Mutations at the Interface Between an Antibody Fv and a RidA Family Protein

The target is a RidA family protein from Bacteroidota, and the sequence shown may be one domain of it: MQKQSFDPWVWGKSTNSAQAVEVTDVKGTLYCSGQVAIDENGVPSNEDMRSQLIQTIKNLEKLISESGYESKNIVRLNVYTTSVNDFFSTCMDVYVPFLKTNGIEQATTLLEVKGLFATLTVELEATVVK
The binder is an antibody Fv, made of a heavy chain variable domain (HC) and a light chain variable domain (LC): VH: QVQLTESGPGLVAPSQSLSITCTVSGFSSTFADDHWVRQPPGKGLEWLVVIDTRGKKYYNSALKSRLSISKDNSKSQVFLKMNSLQTDDTAMYYCARDDYNDYWGQGTTLTVSS VL: DIELTQSPATLSVTPGDSVSLSCRASQSLGYFLHWYQQKSHESPRLLIKYAKPSTSGIPSRFSGSGSGTDFTLSINSVETEDFGMYFCQQGYLAPYTFGGGTKLEIK

Predicted complex (target, then binder):
């Protein structure tokens, strides 16, 4: 499998994503359902958005690892949040290190949504290749 | 315990070139952005250049023709070169690493004088 | 290049006072503005990343606010250790320029 990122605009660097990701010679593609801060018993978190993001990332990493894939090979990561303002003001010290520590170079859409499951405030949807 | 240490020539004649090395010790990540910033005596901070995790480089617009940056991940080193030095290039030169956490070296002084 | 204008250039205060430092950008930054403190003969220290949240180890008396083009660093009840220079830096569009700084001094 080979990956290539495209960033035609200087402002794209600030987005913590690539403007496009091309993959070739793919041996498998994993389409993950959106992950949220739900525990192993199906109980949604009552904690703040930042704590929810930490739990969401752990759930996502577990799903990817147990499926025989690696987080470094996330090629698309969509972010859904109930408040873009809160995400940028409280979550970046979790979100950015997750990307950088894993060497993720992904296409991203970040959206504000009216609501998520239960009272949850953040959701991550990944596509992973191998 | 990430630590950054700048090493440079100290004193250089006008029209010569600067080479400064930033050595990163402790946790070393290839997934960080590495910056150079300078500060003339008694003045503010001037951002110079960054090399990102993919090796892509972004430069201060006024200095782009004189600057280059590179890194050697196997040695945990980041290099700054600046050509055609003038007396107003006299400054403290800092390297900084950004992996969301912010790490700065202690700086190294460059004096450009005949 | 994006210009950052910090005001005032100098702010003279007594310990215990609360103060606000302004940084204005020549174009919208969204939330990509950072605040640094620099004491005499020291390297810059990151206080606020992405406009509002203070970084780990920063006293709670420091807080950031604003978005777009107008940003504020607030210090509630200034302590003697807080005197020094304060710089804003934009992280939106390279070159990642700094503001000219605000000097916080006693009295």
């Amino acid at each position: 499998m080979q990956k290539q990122s495209f960033d035609p605009w200087v402002w794209g660097k600030s987005t913590n994503s690539a403007q496009a990701v091309e993959v070739t010679d793919v041996k498998g593609t994993l389409y993950c359902s959106g992950q949220v801060a739900i525990d192993e018993n199906g109980v949604p978190s009552n904690e703040d958005m930042r704590s929810q993001l930490i739990q969401t990332i752990k759930n996502l990493e577990k799903l990817i690892s147990e499926s025989g894939y690696e987080s470094k090979n996330i090629v698309r990561l969509n972010v859904y949040t109930t408040s873009v303002n809160d995400f940028f003001s409280t979550c970046m010290d979790v979100y950015v290190p997750f990307l950088k520590t894993n060497g993720i170079e992904q296409a991203t859409t970040l959206l504000e949504v009216k609501g998520l499951f239960a009272t949850l405030t953040v959701e991550l949807e990944a596509t992973v290749v191998k | 315990q990430v630590q950054l240490t700048e090493s440079g020539p100290g004193l250089v004649a006008p029209s010569q070139s600067l080479s400064i090395t930033c050595t990163v010790s402790g946790f070393s990540s290839t997934f960080a952005d590495d910056h150079w910033v300078r500060q003339p005596p008694g003045k503010g901070l001037e951002w110079l250049v960054v090399i990102d995790t993919r090796g892509k480089k972004y430069y201060n617009s006024a200095l782009k023709s004189r600057l280059s940056i590179s890194k050697d991940n196997s040695k945990s080193q980041v290099f700054l070169k600046m050509n055609s030095l003038q007396t107003d290039d006299t400054a403290m030169y800092y390297c900084a690493r950004d992996d969301y956490n912010d790490y700065w070296g202690q700086g190294t002084t460059l004096t450009v004088s005949s | 290049d994006i210009e950052l204008t910090q005001s005032p250039a100098t702010l003279s205060v007594t310990p215990g006072d609360s103060v606000s430092l302004s940084c204005r950008a020549s174009q919208s930054l969204g939330y990509f503005l950072h605040w640094y403190q620099q004491k005499s003969h020291e390297s810059p220290r990151l206080l606020i990343k992405y406009a509002k949240p203070s970084t780990s180890g920063i006293p709670s008396r420091f807080s950031g606010s604003g978005s777009g083009t107008d940003f504020t660093l607030s210090i509630n009840s200034v302590e003697t250790e807080d005197f020094g220079m304060y710089f804003c830096q934009q992280g939106y569009l390279a070159p990642y320029t700094f503001g000219g700084g605000t000097k916080l001094e006693i009295k």

Residues are numbered sequentially along each chain as shown, not by an antibody numbering scheme. No molecule described here has been made or tested: the structures and the effects on binding are all computed.

The site on the target is built mostly from helices, with some loop residues and a strand residue at its edge. One part is charged: target Lys13 and Lys100 are basic, while target Asp7 and Glu105 are acidic. Another is largely nonpolar, with target Met92, Val96 and Pro97 close to Asp93. Around these lie target Val10 and Trp11, and the small polar residues Ser14, Ser89 and Thr90.

In the starting model, the heavy chain covers much of the charged part. HC Asp33 forms salt bridges with target Lys13 and Lys100, and HC Arg54 forms one with target Asp7. HC Tyr100 lies against target Met92, Asp93, Val96 and Pro97. The light chain adds LC Tyr31 beside target Asn85 and Phe88, LC Tyr50 on target Met92, and LC Leu93 on target Val10 and Trp11. Each mutation below is made in the parent sequence, meaning the best design up to that point.

The first mutant carries LC G91F, in CDR-L3. Set against the parent sequence, it is predicted to be a weaker binder of the target. Gly91 has only a marginal contact with target Ser14, and Phe91 has no more than that. A large aromatic ring replaces a residue with no side chain, yet it finds no new partner on the target. The added bulk may disturb the loop around it, though the contacts alone do not show this. The parent sequence keeps Gly91.

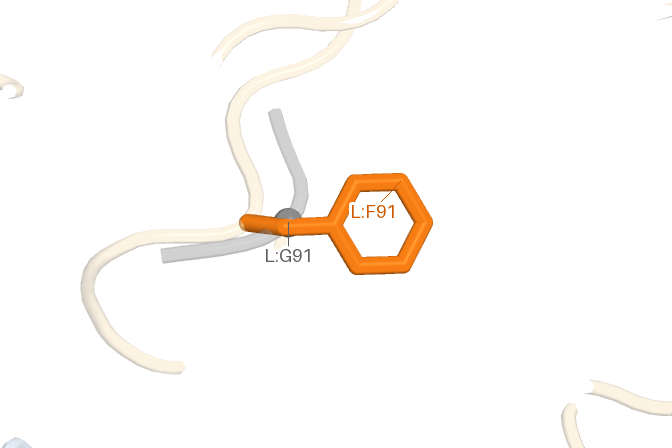
LC G91F, with the old side chain in gray and the new one in orange; no target residue, which would be blue, is close enough to be drawn. Dashes in these pictures mark polar contacts in a single prediction; only those that persist from model to model count as bonds in the text.

The next mutation is HC R54M, in CDR-H2. Should the binder carry it, its affinity for the target is predicted to fall sharply. Arg54 forms a salt bridge with target Asp7 and also touches target Glu105. The model does not settle on a reliable position for Met54, so no contact can be assigned to it. Methionine has no charge to offer two acidic residues, which probably accounts for much of the loss. Arg54 stays.

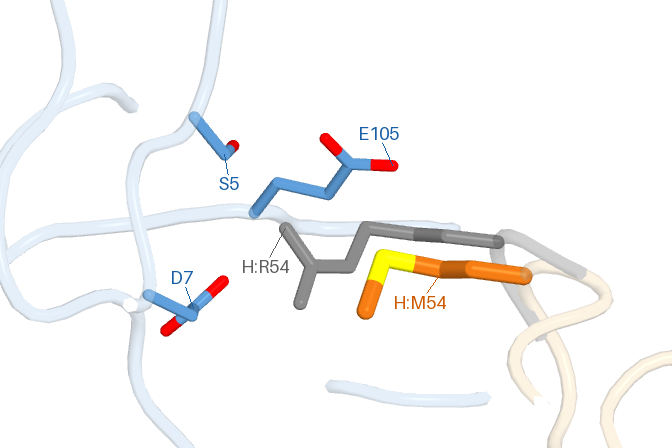
HC R54M, shown with target Ser5, Asp7 and Glu105.

LC Y50S changes a residue in CDR-L2. Against the parent sequence, this mutant is predicted to lose heavily on affinity. Tyr50 rests its aromatic ring on target Met92, whereas Ser50 has no dependable placement in the model. Serine is small and polar, so it likely leaves the nonpolar methionine side chain poorly covered. Tyr50 is retained.

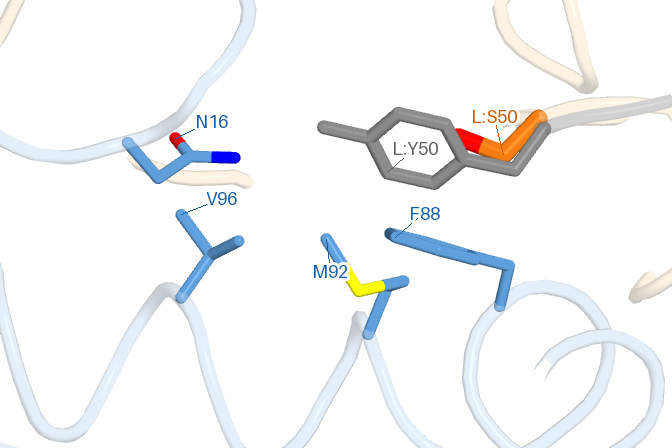
LC Y50S, shown with target Asn16, Phe88, Met92 and Val96.

HC V50K lies in CDR-H2, facing target Lys13. Predicted effect on affinity: strongly detrimental. Val50 makes a nonpolar contact with target Lys13, while the position of Lys50 is left unresolved. The mutation brings a second positive charge towards a lysine, and repulsion between like charges is a reasonable explanation. The parent sequence continues with Val50.

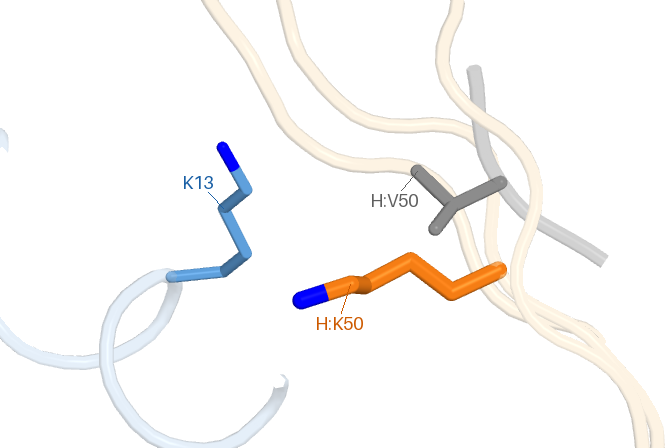
HC V50K, shown with target Lys13.

LC Y96W replaces one aromatic residue of CDR-L3 with a larger one. What it does, basically, is reduce binding, according to the prediction. Tyr96 lies against target Lys13, and Trp96 does the same, so the list of contacts does not explain the loss. The larger ring system may simply fit less well in the space available. Tyr96 remains.

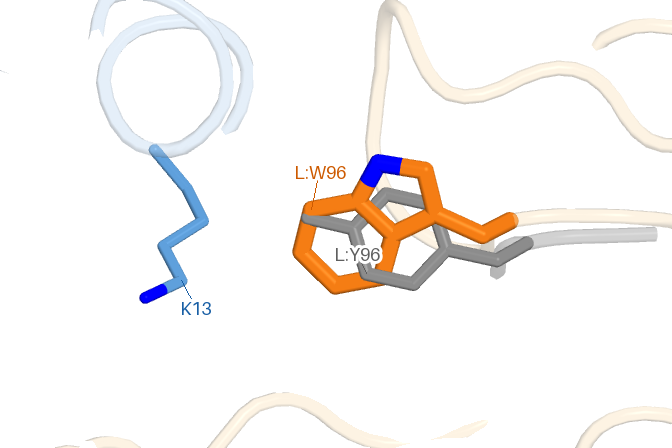
LC Y96W, shown with target Lys13.

LC L93F is another CDR-L3 mutation, at the residue that covers target Val10 and Trp11. This mutant is predicted to bind the target less tightly than the parent sequence. Both Leu93 and Phe93 touch the same two target residues. Nonpolar character is kept and only size and shape change, so a poorer fit is possible, but the contacts do not demonstrate it. Leu93 is kept.

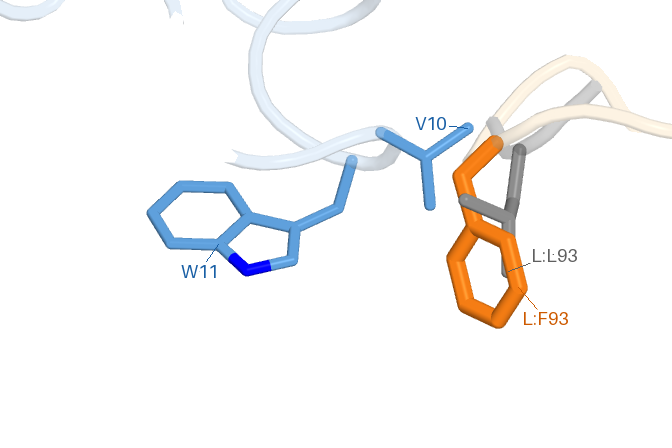
LC L93F, shown with target Val10 and Trp11.

HC Y100M alters the CDR-H3 residue that sits on the nonpolar part of the site. Set against the parent sequence, the mutant is predicted to be a weaker binder of the target. Tyr100 touches target Met92, Asp93, Val96 and Pro97. Met100 holds on to Met92, Val96 and Pro97 but no longer reaches Asp93. Methionine is nonpolar, like much of this surface, but it lacks the broad aromatic ring of tyrosine, and it probably covers the patch less completely. Tyr100 stays.

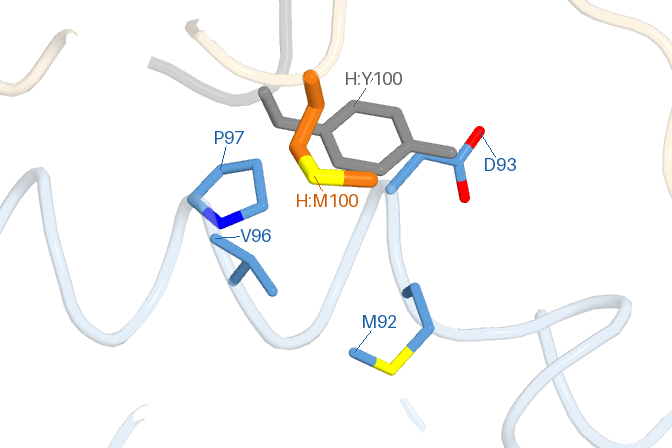
HC Y100M, shown with target Met92, Asp93, Val96 and Pro97.

LC P53I is in CDR-L2. Should the binder carry this mutation, its affinity for the target is predicted to rise. Pro53 contacts target Ser89 alone. Ile53 keeps that contact and adds target Thr90, Met92 and Asp93. Isoleucine has a larger, branched nonpolar side chain, and the extra surface it covers is a likely source of the gain. The mutation is carried forward, so the parent sequence now has Ile53.

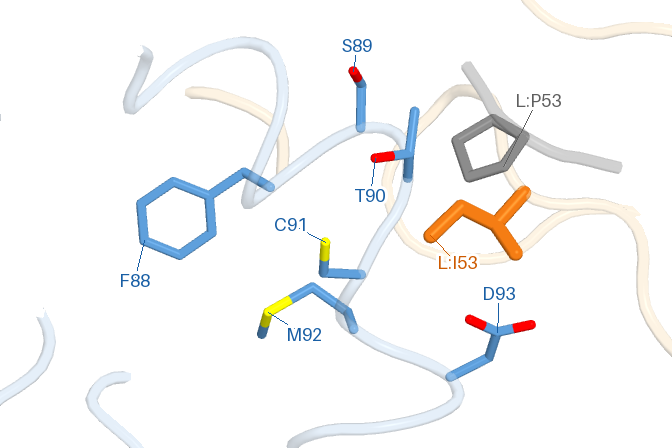
LC P53I, shown with target Phe88, Ser89, Thr90, Cys91, Met92 and Asp93.

HC F31Y, in CDR-H1, adds a hydroxyl group to an aromatic ring. Against the parent sequence, this mutant is predicted to tie on affinity. Phe31 and Tyr31 both lie against target Lys100 and Gly103. The ring is preserved and the hydroxyl gains no hydrogen bond in the model, which is consistent with the small effect. Phe31 is retained.

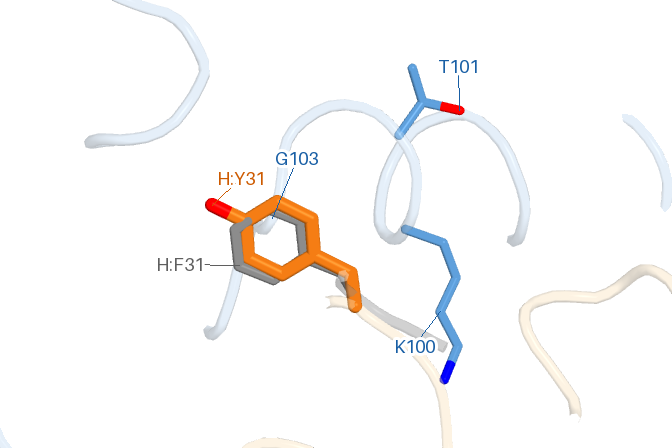
HC F31Y, shown with target Lys100, Thr101 and Gly103.

HC R54K returns to the CDR-H2 position beside target Asp7, this time keeping a positive charge. Predicted effect on affinity: detrimental, though less severely than the methionine mutation at the same position. Lys54 retains both the salt bridge with target Asp7 and the contact with target Glu105, so the contacts do not account for the loss. Arginine has a larger charged group than lysine, and that difference may matter between two acidic residues. Arg54 remains.

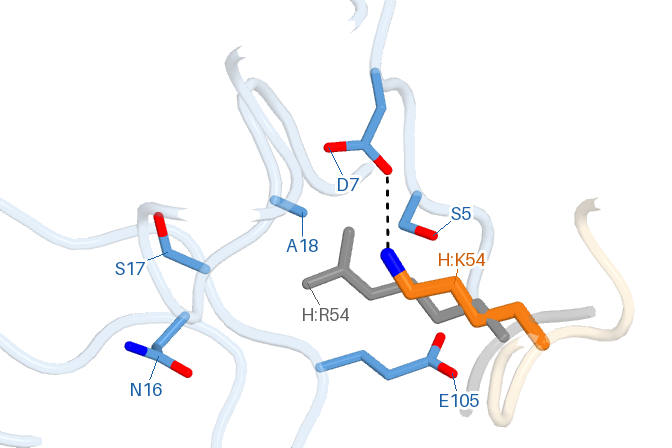
HC R54K, shown with target Ser5, Asp7, Asn16, Ser17, Ala18 and Glu105.

LC I53T tests the newly introduced isoleucine. What it does, basically, is reduce binding by a large margin, again as a prediction. Ile53 touches target Ser89, Thr90, Met92 and Asp93, and Thr53 keeps only Asp93. Threonine is also branched, but it is smaller and more polar, so it probably gives up much of the nonpolar contact. The parent sequence keeps Ile53.

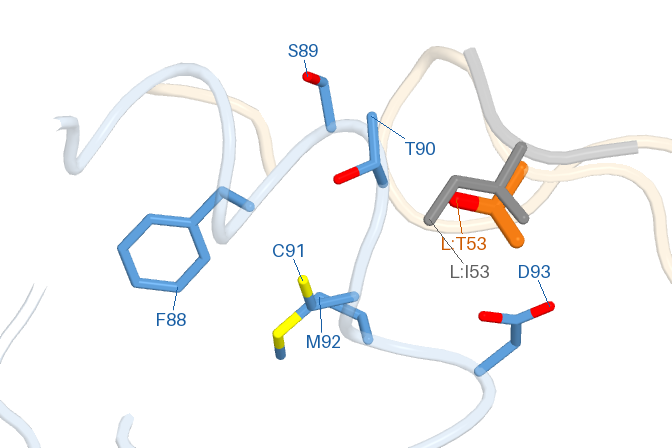
LC I53T, shown with target Phe88, Ser89, Thr90, Cys91, Met92 and Asp93.

LC G30N places a polar side chain in CDR-L1. This mutant is predicted to bind the target more tightly than the parent sequence. Gly30 has no lasting contact with the target, and Asn30 makes only a slight one with target Phe88. So small a contact hardly explains the improvement, and the cause remains open. The mutation is carried forward, and the parent sequence now has both Ile53 and Asn30 in the light chain.

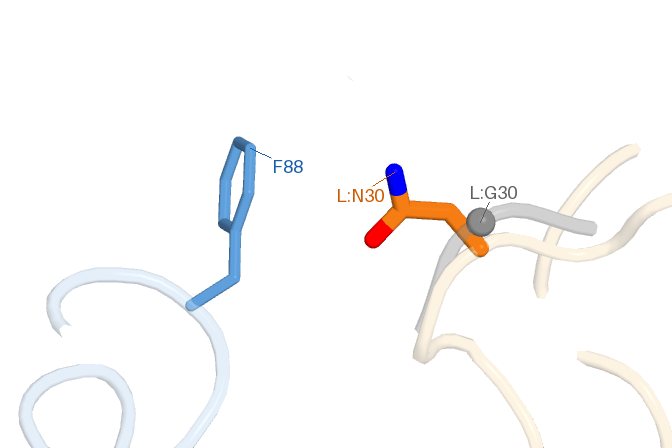
LC G30N, shown with target Phe88.

HC R54H puts a third alternative at the CDR-H2 position. Set against the parent sequence, the mutant is predicted to be a weaker binder of the target. In the current parent, Arg54 touches target Ser5 and Glu105 and forms a salt bridge with target Asp7. His54 has a hydrogen bond and a packing contact with target Glu105, but loses Ser5 and Asp7. Elsewhere, HC Lys56 gains a salt bridge with target Asp7, and the backbone of HC Asp98 gains a hydrogen bond to target Lys100. These gains do not appear to compensate. Histidine is shorter than arginine and often uncharged, which may explain its weaker hold on the acidic pair. Arg54 stays.

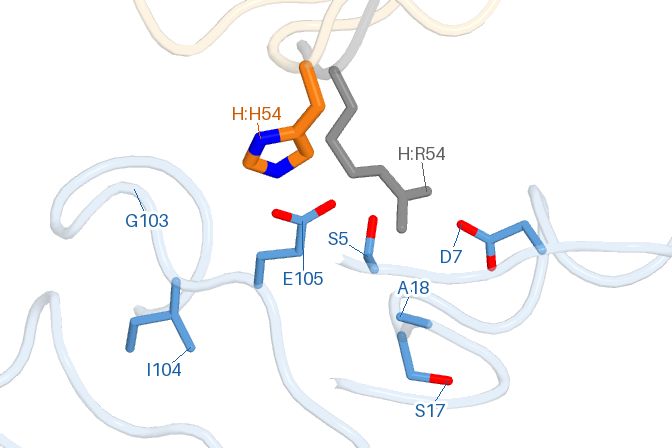
HC R54H, shown with target Ser5, Asp7, Ser17, Ala18, Gly103, Ile104 and Glu105.

LC A94P changes a CDR-L3 residue at the edge of the contact. Should the binder carry it, its affinity for the target is predicted to hold steady. Ala94 only grazes target Val10, while Pro94 lies against target Val10 and Lys13, and the backbone of LC Gly91 gains a hydrogen bond to target Ser14. In exchange, HC Val50 and LC Tyr96 both lose their contacts with target Lys13. Gains and losses may roughly cancel. Ala94 is kept.

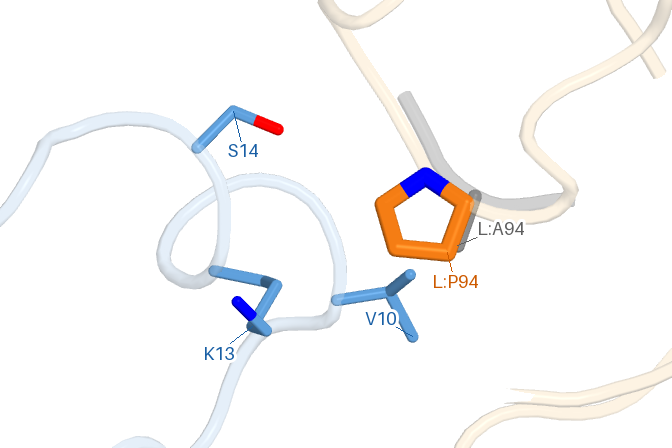
LC A94P, shown with target Val10, Lys13 and Ser14.

HC S29H is in CDR-H1. Against the parent sequence, this mutant is predicted to tie on affinity. Ser29 has no steady contact with the target, and His29 comes only marginally close to target Lys100. With so little interaction gained, a negligible effect is unsurprising. Ser29 remains.

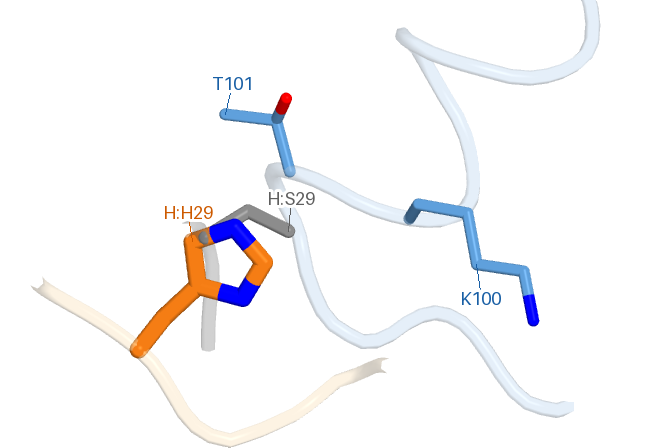
HC S29H, shown with target Lys100 and Thr101.

The best design overall is therefore the starting Fv with two light chain mutations, P53I + G30N: VH: QVQLTESGPGLVAPSQSLSITCTVSGFSSTFADDHWVRQPPGKGLEWLVVIDTRGKKYYNSALKSRLSISKDNSKSQVFLKMNSLQTDDTAMYYCARDDYNDYWGQGTTLTVSS VL: DIELTQSPATLSVTPGDSVSLSCRASQSLNYFLHWYQQKSHESPRLLIKYAKISTSGIPSRFSGSGSGTDFTLSINSVETEDFGMYFCQQGYLAPYTFGGGTKLEIK

It is predicted to bind far better than the starting design, and its modelled interface carries moderate confidence. LC Ile53 keeps all four of its target contacts, while LC Asn30 has no steady one. The salt bridges of HC Asp33 and HC Arg54 remain, as does the broad contact of HC Tyr100.

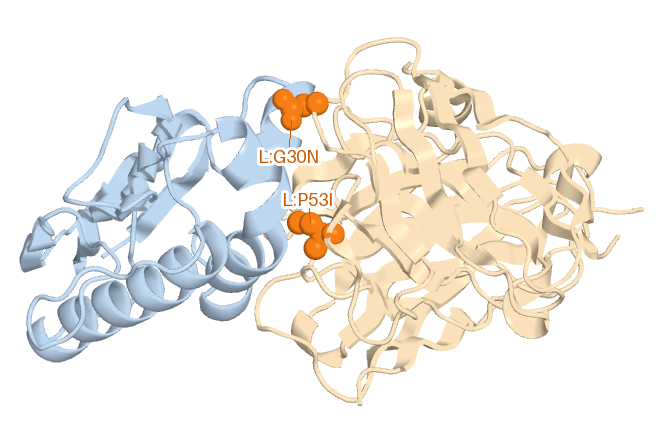
The whole final complex, with the target in pale blue, the binder in pale orange, and the side chains that differ from the start as orange spheres.

Taken together, the predictions favor a binder that matches each part of this site with a suitable side chain. Beside target Asp7 and Glu105, HC position 54 favors arginine: methionine is much worse, and lysine and histidine also lose, so positive charge seems useful but not sufficient. Facing target Lys13, HC position 50 favors valine over another lysine. HC Asp33 supplies the opposite charge to target Lys13 and Lys100, although no mutation tests it.

On the nonpolar surface around target Met92, the predictions favor tyrosine at HC position 100 and at LC position 50, and isoleucine at LC position 53, where proline and especially threonine do worse. LC positions 93 and 96 favor the original leucine and tyrosine over larger aromatic residues, and LC position 91 favors glycine over phenylalanine. Asparagine at LC position 30 helps for reasons the contacts leave unclear. HC positions 29 and 31 and LC position 94 tolerate the single changes tried. What to avoid is a lost charge beside the acidic pair, an added positive charge near target Lys13, a small polar residue where nonpolar cover is needed, and extra bulk that brings no new contact.